The chemical problem at this site is to satisfy several kinds of surface at once. The target, a 3CxxC-type domain-containing protein from Echinacea, presents a strand edge with free backbone groups, exposed nonpolar side chains and a scatter of charges, many of them positive. The 72-residue minibinder meets these with a long acidic loop and the helix that follows it.

Target sequence: MSRAAHMATKGPIPNINYPALIRDEITRWERQQALRVIRIKDHCCKRDVRGLGEGFCQKCRRKWISAYTHVTINFKSPESLIRYRQKCSKCDVLCKMQMPEDEFRRITQYAIESMKRCHLGIKTKQKKDDKAKTTPPHKCHLCEKCRFGEGPCCMPKAVVCKVPKLK

Starting binder sequence: QDEEDDYELEPYPEDEDEYLDDEDLVRTLRFAARRIRNGRRVYRAFRRFLRRLGVRNVSRRLRRLMNEIRNQ

The two are predicted to dock like this:
Amino acid sequence: MSRAAHMATKGPIPNINYPALIRDEITRWERQQALRVIRIKDHCCKRDVRGLGEGFCQKCRRKWISAYTHVTINFKSPESLIRYRQKCSKCDVLCKMQMPEDEFRRITQYAIESMKRCHLGIKTKQKKDDKAKTTPPHKCHLCEKCRFGEGPCCMPKAVVCKVPKLK
Amino acid sequence: QDEEDDYELEPYPEDEDEYLDDEDLVRTLRFAARRIRNGRRVYRAFRRFLRRLGVRNVSRRLRRLMNEIRNQ
Repeated sequence: MSRAAHMATKGPIPNINYPALIRDEITRWERQQALRVIRIKDHCCKRDVRGLGEGFCQKCRRKWISAYTHVTINFKSPESLIRYRQKCSKCDVLCKMQMPEDEFRRITQYAIESMKRCHLGIKTKQKKDDKAKTTPPHKCHLCEKCRFGEGPCCMPKAVVCKVPKLK
Repeated sequence: QDEEDDYELEPYPEDEDEYLDDEDLVRTLRFAARRIRNGRRVYRAFRRFLRRLGVRNVSRRLRRLMNEIRNQ
């Protein structure tokens, strides 16, 4: 019944080959464009993007959904993908974040367009002057990068850890 | 079946460039509904999420979606 659809019940999302998804999106994009990633300026090929993801704490077995699951995609080296971790708000354990395939494809497509704009020198301003007034942004001192499980030292998002630890 | 499997919507990291617009909120809500199989649980978690973000007003589209999910 729900197995194939949405993960059995426990445990994290199945192991997804994210670099393969990136390569697939590159191939699809290059077939639709007259531009190829190999010709993109190197400084435009690393894109920081965020999307929806899911965390699982192996210590307390809690799950959470994050609207701020960050990745850094290097379109010239998809295997260099950086997936940032987050701390569990209950036990402070640094946990890997999982992103479903459809969401990862979506943010990869967004990142590719961002890469293209960078390459072409097109500036995209965030002029949300009339979008819904749903926006009370908060300022919080942002922590440094999270530490990867296998990558450079990154800190969990300090804003996420701003939730007080009880106990 | 009590309620949640400790599912939570994490608070918004504060940064002026990191706020969520209406499309982000709609996407977040739909994502949560796919993971949490209890519409009332999703509704409560999302309301708590909005409160933590300080969102005072939601679009008519988002409000309609929230009610639709609660009634599932």

At the outset, the binder's E8 and E10 pair their backbone with the target's strand at K63 and I65. The binder's P13 and L20 rest on the target's Y68, and its F31 lies against the target's L52, I65 and P100. Every structure and binding effect here, however plausible, is computed rather than measured. Each variant edits the working design, meaning the best binder so far, and is judged against it.

## Variant 1: loop and first helix

The edits are E10→D, E16→P and D24→E. The binder's E10 packs on the target's W64 and pairs with its I65 backbone, while E16 and D24 only graze the target's P137 and R50, respectively. Together the edits yield a predicted tighter binder, which becomes the working design.

The pose shifts. D10 keeps the old contacts and adds a salt bridge to the target's R62, P16 makes no steady contact, and E24 forms a salt bridge with the target's R50. Glutamate's extra methylene plausibly supplies the reach at 24, but the three edits share the credit.

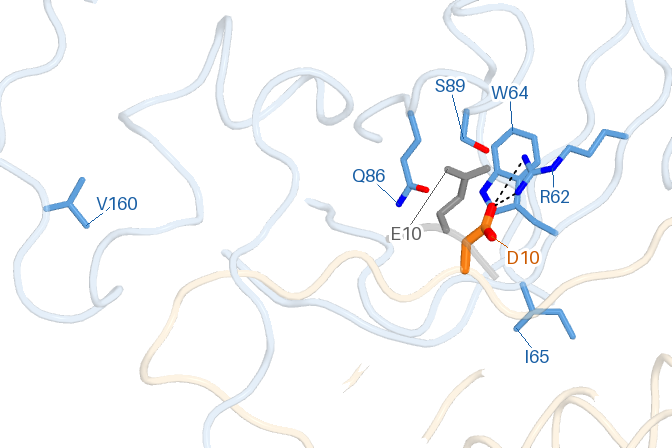
E10→D near the target's R62, W64 and I65, with the old side chain gray, the new one orange and target residues blue. Only one of the repeated predictions is pictured each time, with dashes for its possible hydrogen bonds; the text goes by what most predictions agree on, which may be fewer bonds.

## Variant 2: positions 20 and 24

L20→E changes a leucine packed on the target's Y68, and E24→I changes the partner of the target's R50. Swap these in and the binder is predicted to end up far weaker. No reliable pose emerges. Charge replaces a nonpolar contact and a hydrocarbon replaces a salt bridge, and either could be costly.

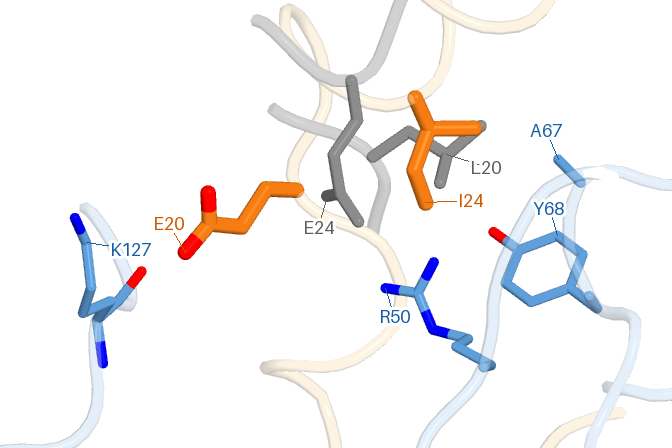
L20→E and E24→I, laid onto the earlier pose, near the target's R50, A67 and Y68.

## Variant 3: position 14

E14→Q neutralizes a glutamate that pairs with the target's K157. The binder bearing it is expected to engage about as tightly as the working design, which stays in place. Q14 finds no steady partner, and the binder's Y12 leaves the target's Y68. The lost salt bridge apparently contributes little, as is common for exposed ion pairs.

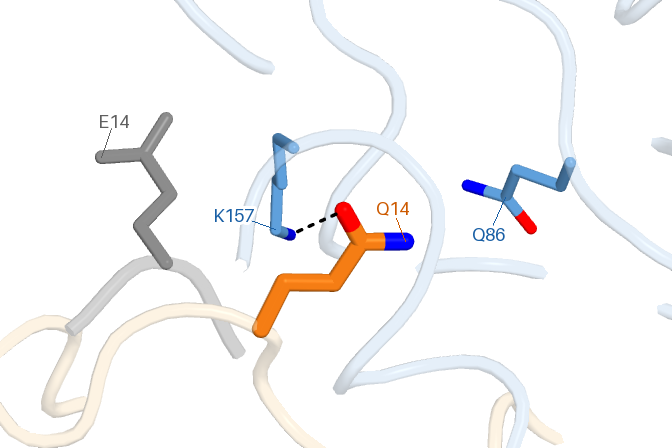
E14→Q near the target's Q86 and K157, with the old binder laid onto the new pose.

## Variant 4: positions 14 and 15

E14→Q again replaces the partner of the target's K157, now alongside D15→S at an aspartate with no steady contact. In predicted binding, this pair outperforms the working design and replaces it.

In a shifted pose, Q14 packs on the target's H70 and H138 and makes a backbone hydrogen bond to H138, while S15 brushes the target's C153. Since E14→Q alone makes little difference, D15→S appears decisive, at least beside Q14. It may act by letting the loop settle differently.

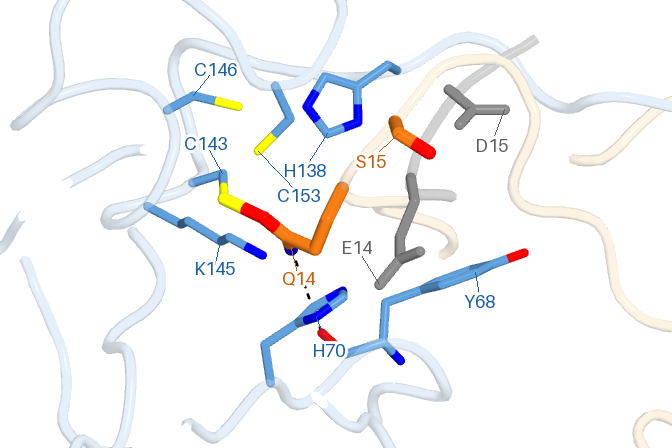
E14→Q and D15→S near the target's H70, H138 and C153.

## Variant 5: position 31

F31→L trims a ring that touches the target's L52, G53, E54, I65 and P100. For this variant the interface is predicted to bind better, and the edit is carried forward. L31 retains only the nonpolar partners, L52, I65 and P100. Leucine probably fits this patch more comfortably than a broad, rigid ring, so a contact's fit can matter more than its extent.

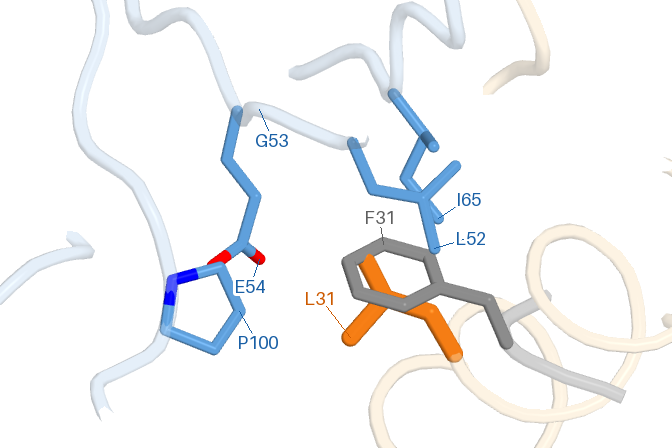
F31→L among the target's L52, G53, E54, I65 and P100.

## Variant 6: positions 13, 19 and 27

The edits are P13→M, Y19→E and R27→W. The binder's P13 packs on the target's Y68, Y19 touches the target's T134 and makes a backbone hydrogen bond to its R50, and R27 lies against the target's like-charged R106. With all three, binding is expected to fall sharply, and the model cannot place the binder with confidence. Any relief of charge repulsion seems outweighed, though no single edit can be blamed.

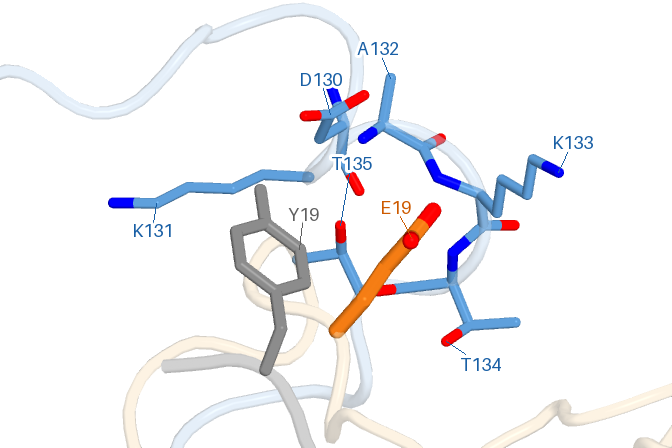
Y19→E, laid onto the earlier pose, near the target's K133, T134 and T135.

## Variant 7: positions 10, 14 and 16

D10→E, Q14→E and P16→E restore three starting residues. D10 sits on the target's W64 and I65, Q14 packs on its Y68 and H70, and P16 has no steady partner. These edits yield a much looser binder in the prediction.

The pose moves. E10 forms a salt bridge with the target's R62, E14 keeps only H70, and E16 skims the target's P137 and H138. The new ion pair evidently cannot compensate, perhaps because the loop is now more flexible and more crowded with negative charge.

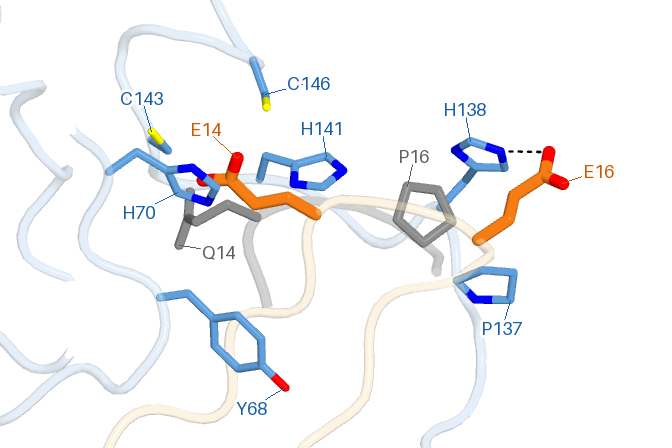
Q14→E and P16→E near the target's Y68, H70, P137 and H138.

## Variant 8: positions 3, 4 and 12

E3→D and E4→Y alter residues without steady contacts, and Y12→H alters a ring packed on the target's S89 and L142. Swap them in and the modelled binder ends up much weaker.

After a shift in pose, D3 barely reaches the target's K10, Y4 has no steady partner, and H12 only brushes the target's Y68. The binder's Q14 also leaves the target's H70. Lost tyrosine packing is a plausible cause, but is not tested separately.

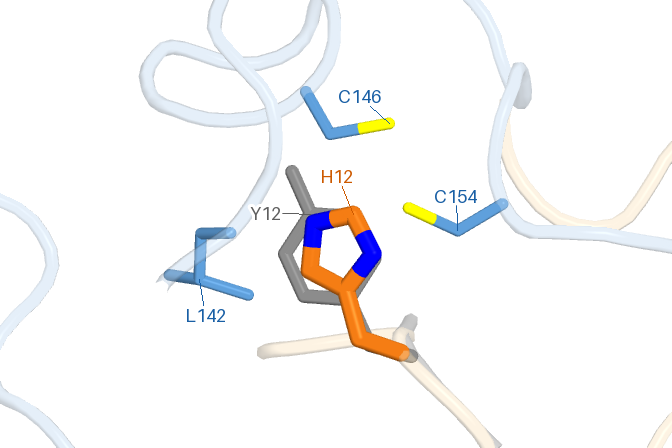
Y12→H near the target's L142, C146 and C154, with the old binder laid onto the new pose.

## Variant 9: positions 10, 11 and 53

D10→M changes a residue lying on the target's W64 and I65, while P11→Y and L53→F enlarge two that just touch its Y68. This binder is predicted to engage far less tightly than the working design, and has no dependable pose. Added bulk or the loss of proline's stiffness might disturb the strand pairing, but there are no contacts to confirm this.

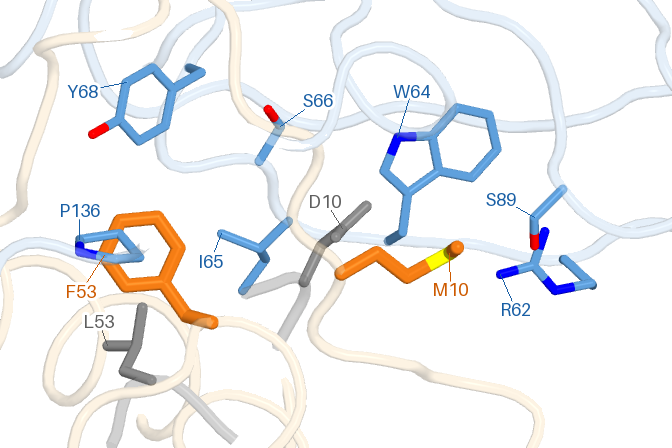
D10→M and L53→F near the target's W64, I65 and Y68.

## Variant 10: position 31

L31→G removes the side chain packed on the target's L52, I65 and P100. Its predicted binding falls far short of the working design's, with no trustworthy pose. Glycine would leave the patch uncovered and also tends to destabilize helices. Taken with F31→L, this suggests an optimum near leucine's size.

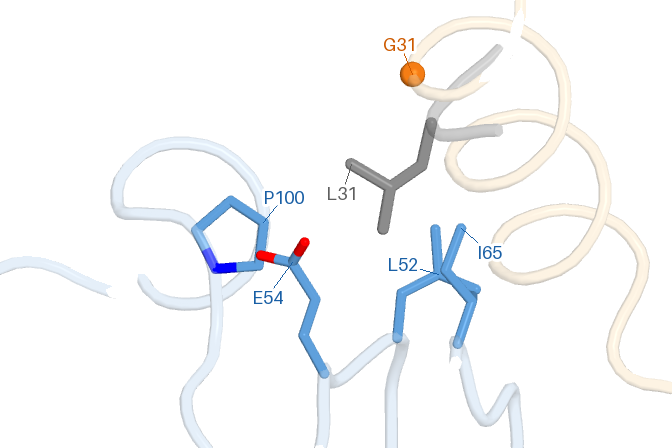
L31→G, laid onto the earlier pose, near the target's L52, I65 and P100.

## Variant 11: position 15

S15→T adds a methyl group to a serine that has no steady contact in the working design. For this variant the interface is computed to bind much worse. The pose shifts and T15 grazes the target's H138, which hardly explains so large a loss. Like aspartate, the branched threonine may suit the loop's shape less well than serine.

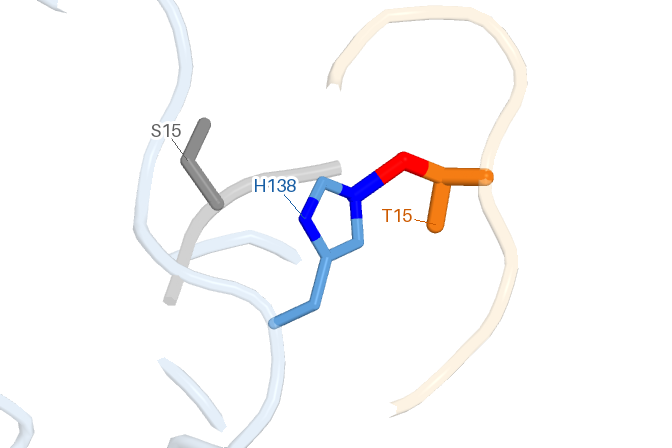
S15→T near the target's H138, with the old binder laid onto the new pose.

## Variant 12: position 24

E24→I, now on its own, replaces the glutamate paired with the target's R50. Binding is expected to decrease steeply, and no convincing pose is found. Isoleucine cannot answer the arginine's charge, which suggests that this salt bridge matters. The edit could also account for variant 2, leaving the effect of L20→E unknown.

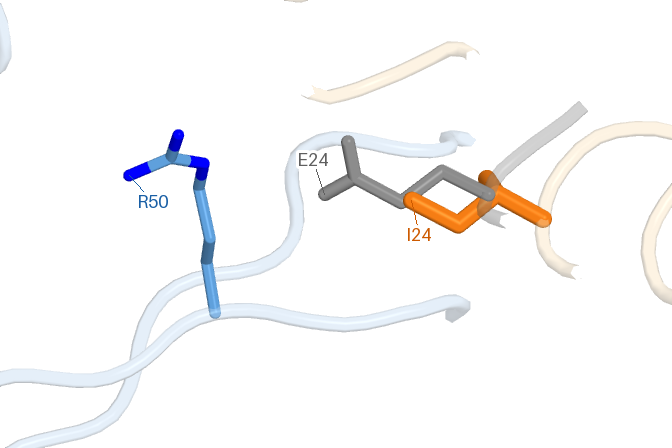
E24→I beside the target's R50.

## Variant 13: positions 14 and 28

Q14→E charges a residue packed on the target's Y68 and H70, and T28→V removes a hydroxyl from one packed on its L52. The pair yields a predicted looser binder. In the shifted pose V28 still touches L52, while E14 trades its partners for packing and a backbone hydrogen bond with the target's H138. That rearrangement is the likelier cause, although neither edit is isolated.

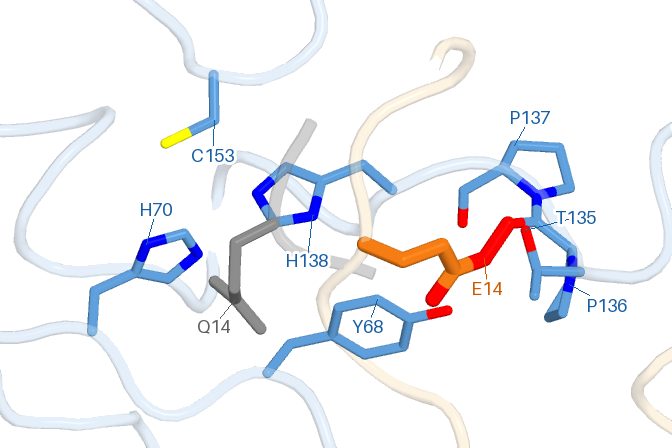
Q14→E near the target's Y68, H70 and H138.

## Variant 14: position 16

P16→E replaces a proline with no steady target contact. Swap it in and the binder is predicted to end up weaker. The pose shifts, with E16 barely meeting the target's V159. Proline probably helps indirectly, by restricting the backbone or by keeping another charge out of an acidic loop.

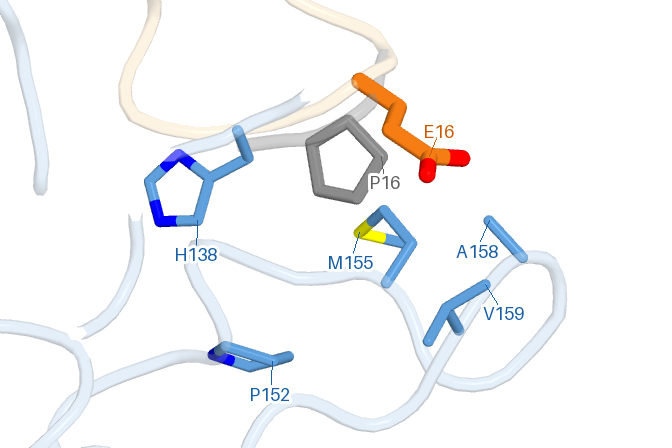
P16→E near the target's H138, M155 and V159.

## Variant 15: positions 4, 7 and 28

The edits are E4→D, Y7→I and T28→V. The binder's E4 has no steady contact, Y7 packs on the target's K63, W64 and I65 and hydrogen-bonds to its E54, and T28 packs on the target's L52. The binder bearing them is predicted to engage more tightly and becomes the working design.

As the pose shifts, D4 forms a salt bridge with the target's K63. I7 keeps the packing without the hydrogen bond, and V28 lightly touches the target's L52 and A67. The new ion pair and isoleucine's preference for extended backbone could both help, but their shares are unknown.

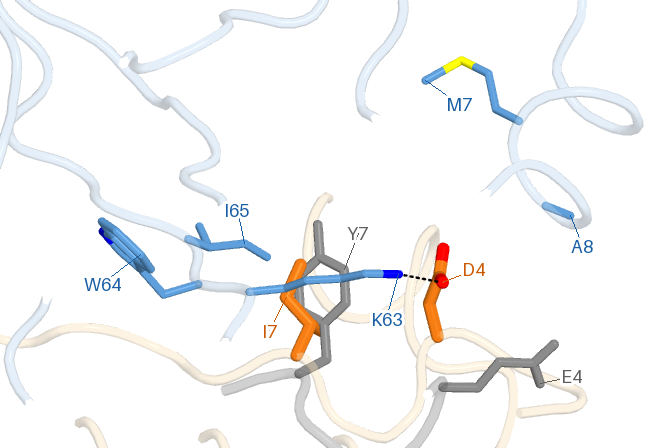
Y7→I and E4→D near the target's K63, W64 and I65, with the old binder laid onto the new pose.

## Variant 16: positions 14 and 18

Q14→M changes a residue packed on the target's H70. E18→S shortens one that forms a salt bridge with the target's R50, packs on its Y68 and hydrogen-bonds to its H70. With both edits, predicted binding lies far below the working design's.

The pose moves, M14 settles on the target's Y68, and S18 only skims its Y68 and T135. New packing elsewhere does not make up the difference. Losing the interactions of E18 is a likely cause, though Q14→M may contribute.

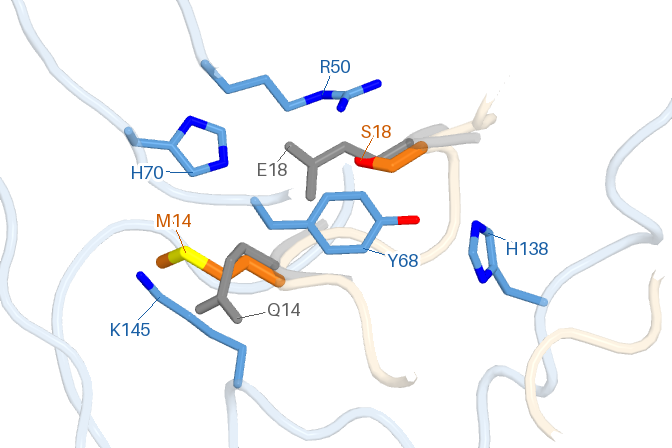
Q14→M and E18→S near the target's R50, Y68 and H70, with the old binder laid onto the new pose.

## What the target asks of a binder

The best design is variant 15, with a confidently modelled interface and far better predicted binding than the start. It carries E4→D, Y7→I, E10→D, E14→Q, D15→S, E16→P, D24→E, T28→V and F31→L.

Final binder sequence: QDEDDDIELDPYPQSPDEYLDDEELVRVLRLAARRIRNGRRVYRAFRRFLRRLGVRNVSRRLRRLMNEIRNQ

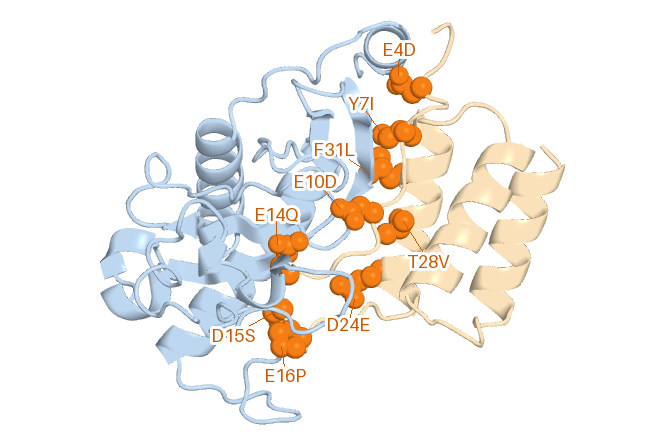
The final complex, with the target pale blue, the binder pale orange and side chains that differ from the start as orange spheres.

The predictions favor an extended binder segment from 7 to 10, pairing its backbone with the target's K63 and I65 and packing on its W64. They also favor a medium-sized nonpolar side chain at binder position 31, where leucine covers the target's L52, I65 and P100. The binder's P13 and L20 cover the target's Y68, though neither is tested alone.

The favored design matches charges to specific partners. The binder's E24 and E18 both meet the target's R50, with the firmer evidence for E24. The binder's D4 and E8 pair with the target's K63 and R62, and its R34 and R35 with the target's D102 and E54.

In the middle of the binder's loop, the predictions favor neutral Q14, small S15 and rigid P16, the last two despite having no steady target contact. They argue against glycine at 31, isoleucine at 24, threonine at 15, and adding acid at 14 to 16 merely because the target carries positive charge.